Engineer: The target is a winged helix DNA-binding protein from Chloroflexota: MADPDQQAPHLRRKSLEELETLSLSELFPYWSNILWQAGMVPMLQHLLQINLTMSESQVLRQLYQRSFTIADVADALSITQSAASRAVDRLVRHGYVSRRENPADRRQKQLGLTASGTALVENLNNAFTSQLARLVARLSVEEQEQFRRLVAHMVAAYPDETADATLA

The starting binder is: MEEKLTREELVEIARGAKKYFESFDLEINDQNLKVAVVLASSDGDVLDYLPEIVELLKEELKK

A model of the two together, with the target as the first chain:
């Protein structure tokens, strides 16, 4: 059933005094917008500039952790093997992924990151975090420590997921 | 080997991108439209259709 409050108005800029009158439920949309503007947008703009999708970047992130086969990629992303193969082919053409043949079983190719692919994952992570880190640095040292503890508790309390993405 | 996307496939991508506007309460502007499509797309060949998908997304957001 549609929630009448889902008519989400554009967030108006508010002073600190105004924001301090809001409940946590009222503050969460403001926080979500910070994550989008300061974290997601810089990362997604980088992907757009190099003509990659978020899904393709997730292939790179998984290979950053360990080597995969095409079947492993398809399973991890919940997509068909043909879709995974197309994504990997694009990443190979862009120079971010390499295939290595297994001499004992030439039908099973292992996927790994090239040096450029590794650098790209690290650049995307930096694009996501750098502006957020600058905002956090404007807080007092005590506020930064409180925020760190609360984020860690919320991450630990969130229901477990089988995705390779690590919240740390 | 050419892969062409149907209009229905482009509309589905636009609908997926619309969900991020709802989730993050985003302002409708060129930057948000384009990056939401990047986020919603699974196959990079989709990005050849970026202008068309952005226009479809604008239409979805008017609903």

Analyst: All structures here are modelled, and every effect on binding is a computed judgement of the interface rather than a measurement.

Engineer: What happens with two binder mutations, phenylalanine 24 to tyrosine and lysine 34 to leucine?

Analyst: The pair is predicted to be strongly deleterious. Phe24, in the first helix, originally rests against the target's Trp36, and Lys34, in the second, against its Leu48. The variant has no reliable placement, so I can't separate the added hydroxyl from the lost charge.

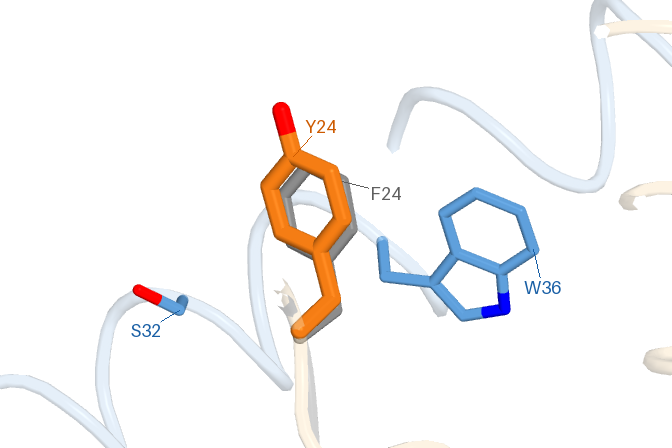
Phenylalanine 24 to tyrosine, overlaid on the earlier pose near Ser32 and Trp36, with the old side chain gray, the new one orange and target residues blue. Throughout, dashed lines are the polar contacts of just the one model drawn; a bond that most other predictions lack is treated as absent in the text.

Engineer: And phenylalanine 24 to isoleucine alone?

Analyst: Predicted binding is reduced. Ile24 still meets the target's Trp36, but the binder's Asn32 loses its hydrogen bond to that tryptophan, and the target's Val41 and Met40 lose contacts too. A flat ring may seat this region better than a branched chain.

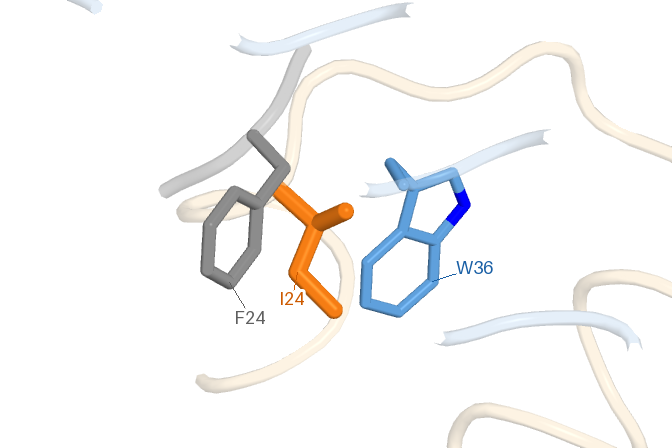
Phenylalanine 24 to isoleucine beside target Trp36, with the old binder overlaid on the new pose.

Engineer: How about leucine 39 to isoleucine, in the second helix?

Analyst: The predicted effect is strongly negative. Leu39 sits against a hydrophobic patch of the target, made of Trp36, Met40, Leu44 and Met54. With isoleucine, no dependable pose emerges. The two are the same size, so branching next to the backbone may be the difficulty.

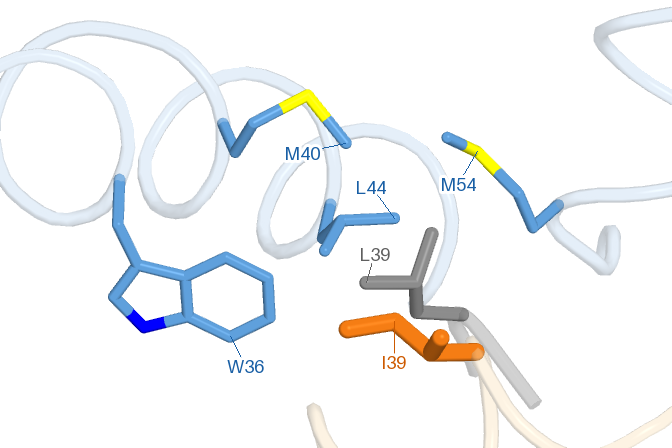
Leucine 39 to isoleucine, with target Trp36, Met40, Leu44 and Met54.

Engineer: Suppose we combine alanine 36 to leucine with leucine 39 to arginine?

Analyst: That is predicted to be deleterious. Binder position 36 makes no lasting target contact either way. Arg39 keeps three of leucine's partners but loses Met40, while the binder's Asn32 and Val35 let go of the target's Trp36. A long, charged chain plausibly suits this oily patch poorly, though Leu36 could contribute.

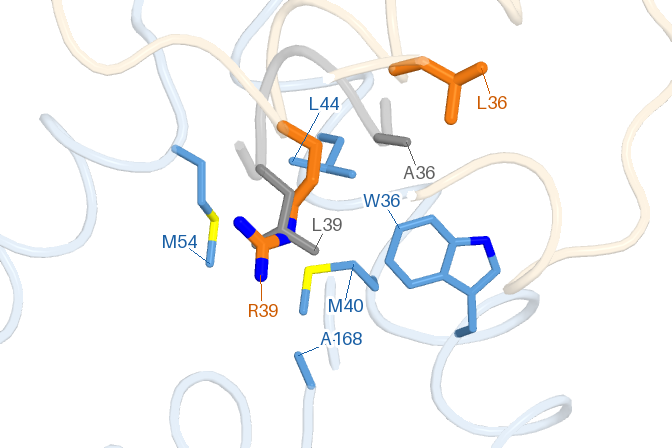
Leucine 39 to arginine and alanine 36 to leucine, near target Trp36, Met40, Leu44 and Met54.

Engineer: What about tyrosine 20 to phenylalanine with phenylalanine 24 to tryptophan, both in the first helix?

Analyst: Predicted binding is sharply reduced, and the binder's placement becomes uncertain. Tyr20 has no stable target contact beforehand, whereas Phe24 leans on the target's Trp36. The larger ring might crowd that spot, but this pair can't establish it.

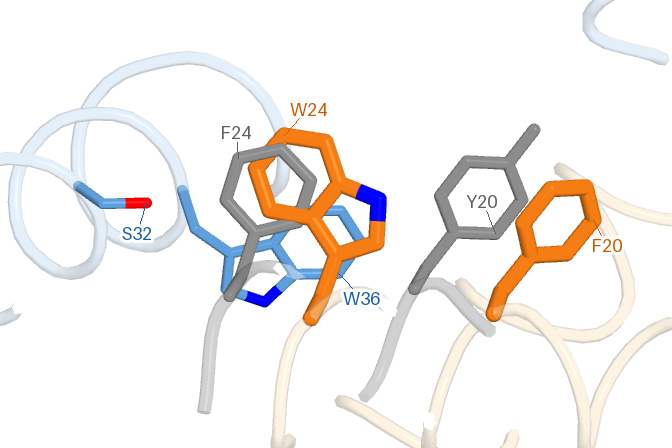
Phenylalanine 24 to tryptophan and tyrosine 20 to phenylalanine, with target Ser32 and Trp36.

Engineer: How does leucine 39 to tyrosine fare?

Analyst: It is predicted to be strongly deleterious. Tyr39 reaches the same target residues as leucine, yet the binder's Asn32 and Val35 lose the target's Trp36, and its Ser41 loses a backbone hydrogen bond with the target's Thr53. I infer that the bulky ring holds its place at its neighbours' expense.

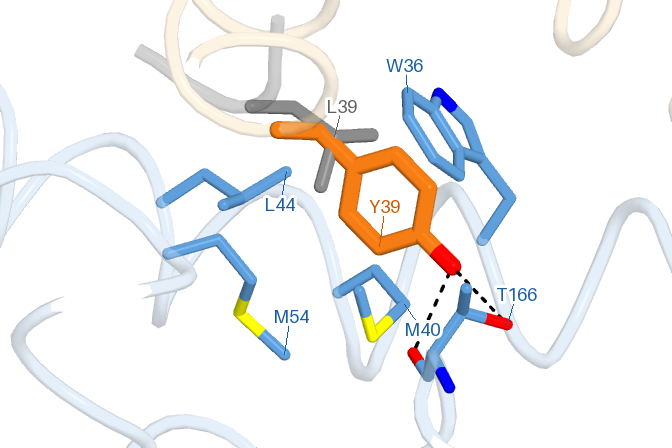
Leucine 39 to tyrosine, among target Trp36, Met40, Leu44 and Met54.

Engineer: And glutamate 3 to lysine with leucine 47 to glutamine?

Analyst: Together they have a strongly negative predicted effect, with no trustworthy pose. Glu3 makes no regular target contact, but Leu47, in the third helix, lies on the target's loop of Asn51, Leu52 and Thr53. Making that contact polar is the likelier cause, though it isn't isolated.

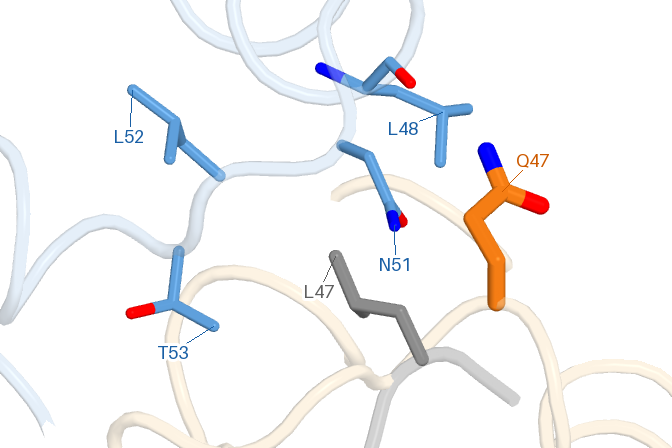
Leucine 47 to glutamine, overlaid on the earlier pose beside target Leu48, Asn51, Leu52 and Thr53.

Engineer: What comes of tyrosine 20 to phenylalanine with glycine 44 to serine?

Analyst: Predicted binding is greatly reduced. Gly44, at the start of the third helix, forms a backbone hydrogen bond with the target's Glu56, and the variant can't be placed with confidence. Phe20 appears in an earlier unfavorable pair too, so I can't single out the serine.

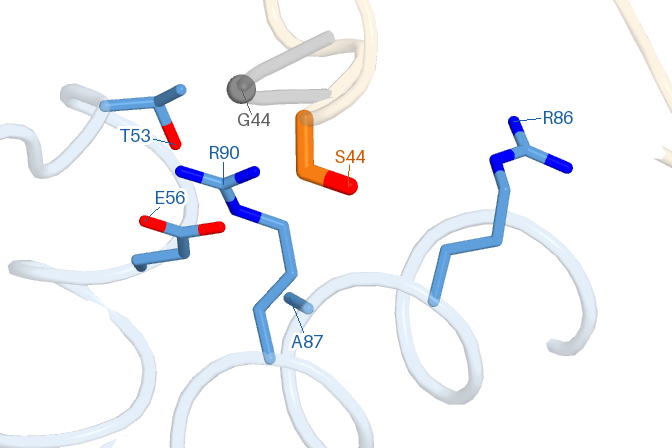
Glycine 44 to serine, with target Thr53, Glu56, Arg86 and Arg90.

Engineer: How about glutamate 27 to aspartate plus leucine 39 to phenylalanine?

Analyst: The predicted effect is negative. Shortening loop residue 27 removes a faint contact with the target's His10. Phe39 loses the target's Met54, and the binder's Asn32 and Val35 again part from Trp36. That echoes arginine and tyrosine, suggesting limited room at position 39.

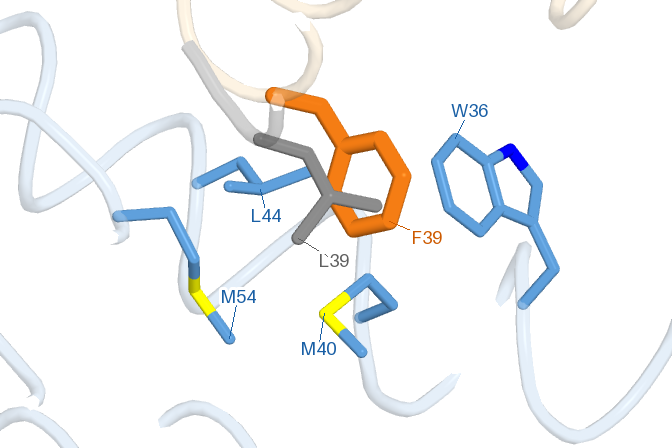
Leucine 39 to phenylalanine, beside target Trp36, Met40, Leu44 and Met54.

Engineer: What about valine 35 to leucine plus leucine 47 to phenylalanine?

Analyst: This pair is predicted to be beneficial and becomes the running best. In the second helix, Leu35 keeps valine's contacts with the target's Trp36, Leu44 and Gln45 and adds Val41 and Leu48. Phe47 covers the same target loop as leucine. The binder's Asp45 loses its salt bridge to the target's Arg90, but its Asp43 no longer sits near the like-charged Glu56. Fuller hydrophobic packing may explain the gain, though neither mutation earns the credit alone.

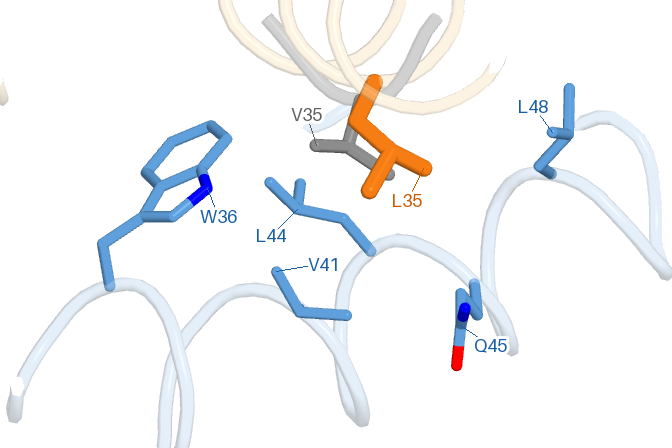
Valine 35 to leucine, with target Trp36, Val41, Leu44, Gln45 and Leu48.

Engineer: On that design, what does aspartate 25 to asparagine do?

Analyst: Predicted binding is improved, so Asn25 joins the running best. This loop residue moves from the target's Pro9 to Pro29 and makes a backbone hydrogen bond with its Asn33. The binder's Ser23 gains one with the target's Ser32. Removing the charge may let the loop settle against this uncharged stretch of helix.

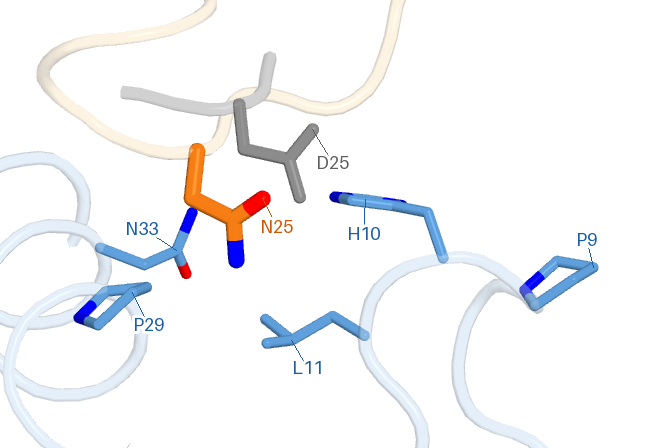
Aspartate 25 to asparagine, near target Pro9, His10, Pro29 and Asn33.

Engineer: And glutamate 27 to aspartate with alanine 36 to glycine?

Analyst: They are predicted to be deleterious. Asp27 loses glutamate's contact with the target's His10, and Gly36 loses alanine's light touch on Trp36. Backbone hydrogen bonds from binder residues 23 to 25 to the target's Ser32 and Asn33 also disappear. Either the shorter acid or a glycine loosening the second helix could be responsible.

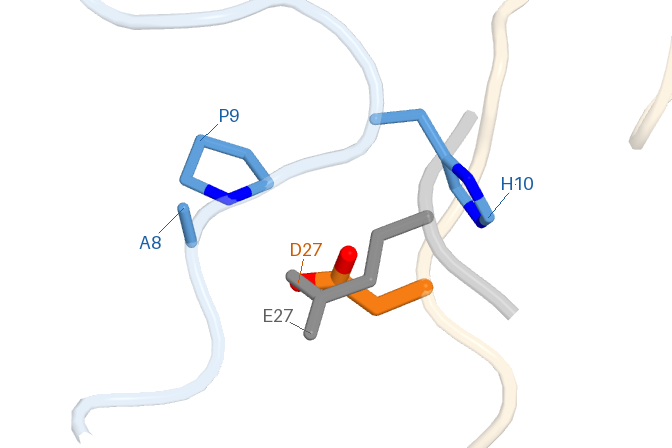
Glutamate 27 to aspartate, beside target Ala8, Pro9 and His10.

Engineer: What about two loop mutations, leucine 26 to arginine and serine 42 to glycine?

Analyst: Predicted binding is heavily reduced. Leu26 nestles against the target's Trp36, whereas Arg26 only grazes Gln7 and His10. Gly42 loses serine's backbone hydrogen bond with the target's Thr53. The binder shifts, gaining bonds at Gly44 but giving up those to the target's Ser32 and Asn33. Losing a hydrophobic partner for Trp36 is a plausible cause.

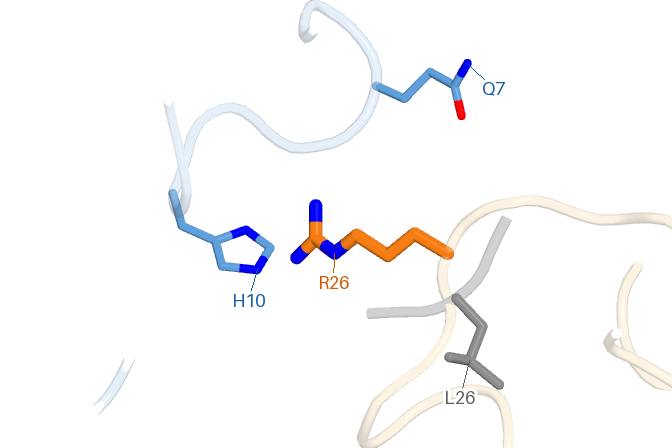
Leucine 26 to arginine near target Gln7 and His10, with the old binder overlaid on the new pose.

Engineer: And serine 42 to aspartate by itself?

Analyst: It is predicted to be neutral, so Ser42 stays. Asp42 drops the bond with the target's Thr53 and merely brushes that region, while the binder's Gly44 gains a backbone hydrogen bond with the target's Glu56. The two may offset each other.

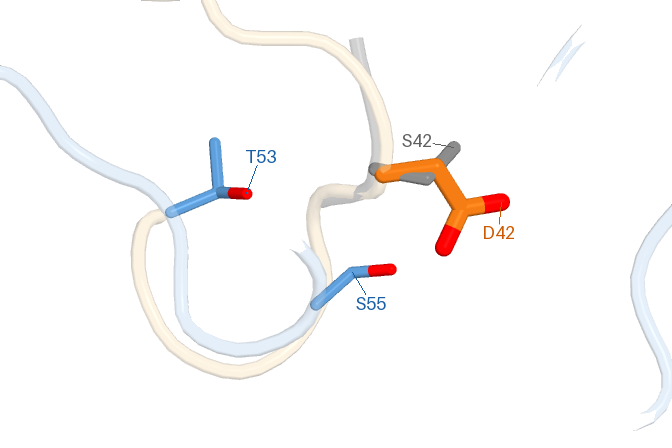
Serine 42 to aspartate, with target Thr53 and Ser55.

Engineer: How does valine 38 to isoleucine compare?

Analyst: Predicted binding is essentially unchanged, and valine stays. In the second helix, Val38 touches the target's Leu47 and Leu48 and makes a backbone hydrogen bond with Met54. Ile38 retains only Leu48. The contacts don't explain why those losses are tolerated.

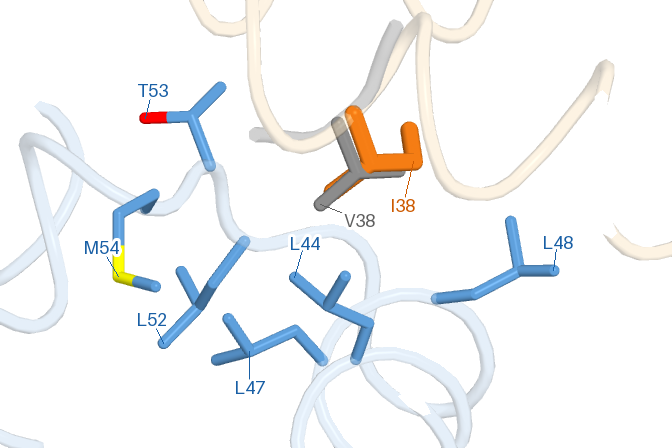
Valine 38 to isoleucine, near target Leu47, Leu48 and Met54.

Engineer: What of phenylalanine 21 to valine with serine 41 to alanine?

Analyst: The predicted effect is neutral, and neither is kept. Position 21, in the first helix, makes no sustained target contact. In the loop, Ala41 loses serine's packing and backbone bond with the target's Thr53. The pose moves, giving up bonds to the target's Ser32 and Asn33 and gaining one to Glu56, so another arrangement may serve about as well.

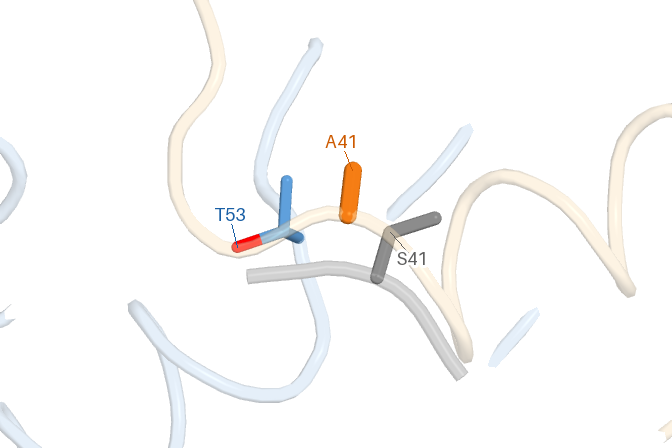
Serine 41 to alanine, beside target Thr53.

Engineer: And leucine 39 to alanine with glycine 44 to proline?

Analyst: Predicted binding is improved, and both enter the running best. Ala39 keeps the target's Leu44 but gives up Met40 and Met54. Pro44 lies against the target's Thr53 and Arg90, which glycine only skims. The binder's Tyr20 now reaches the target's Trp36, and Asn25 bonds with His10, although Val38 loses its backbone bond. Alanine may relieve crowding while proline stiffens the start of the helix, but their shares are unknown.

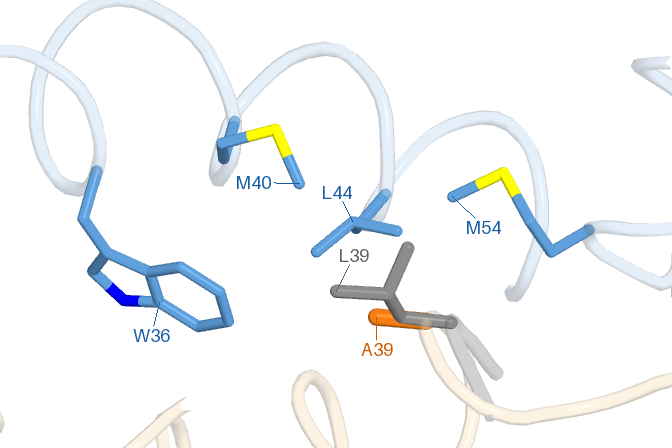
Leucine 39 to alanine, with target Trp36, Met40, Leu44 and Met54.

Engineer: What happens with leucine 26 to isoleucine and phenylalanine 47 to histidine?

Analyst: The combination is predicted to be strongly deleterious and yields no credible pose. Leu26 packs against the target's Trp36, and Phe47 against its Leu48 and the Asn51 to Thr53 loop. Histidine's polarity may hurt, as glutamine's might at that position, but reshaping residue 26 could too.

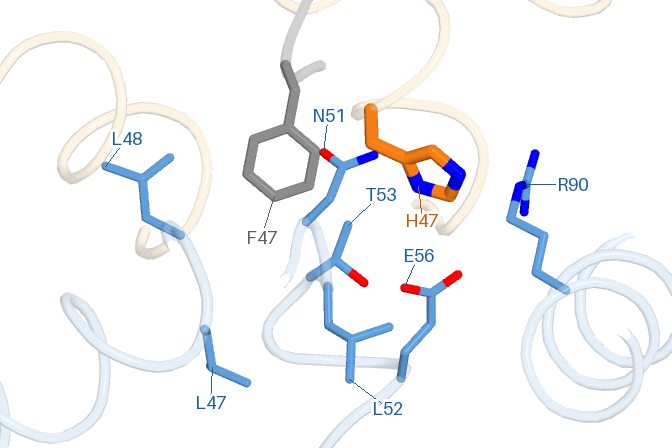
Phenylalanine 47 to histidine, near target Leu48, Asn51, Leu52 and Thr53.

Engineer: Which design comes out best overall?

Analyst: The one carrying Asn25, Leu35, Ala39, Pro44 and Phe47, with a confidently modelled interface and predicted binding greatly improved over the start: MEEKLTREELVEIARGAKKYFESFNLEINDQNLKLAVVAASSDPDVFDYLPEIVELLKEELKK

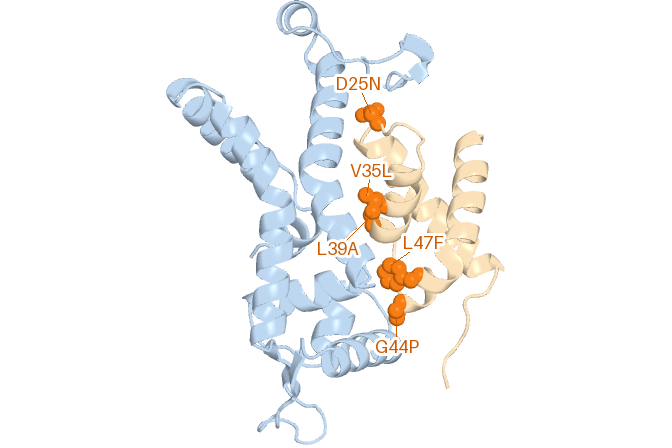
The final complex, with the target pale blue, the binder pale orange and side chains that differ from the start as orange spheres.

Engineer: So what does this target want from a binder?

Analyst: The predictions favor surrounding the target's Trp36 with the binder's Tyr20, Phe24, Leu26 and Leu35, plus a hydrogen bond from Asn32. Leu35, Val38 and Phe47 cover the hydrophobic surface around the target's Leu48, and Phe47 extends onto the adjoining loop. Neutral Asn25 suits the target's Pro29 and Asn33. At the other end, the binder's Ser41 and Ser42 hydrogen-bond along target residues 53 to 55, though each tolerates a replacement, and Asp43 pairs with the target's Arg86. The predictions also favor a small residue at binder position 39 together with proline at 44. They disfavor isoleucine at 24 or 39 and bulky residues at 39 and, less certainly because the mutations come in pairs, larger rings at 24 and polar side chains at 26 or 47.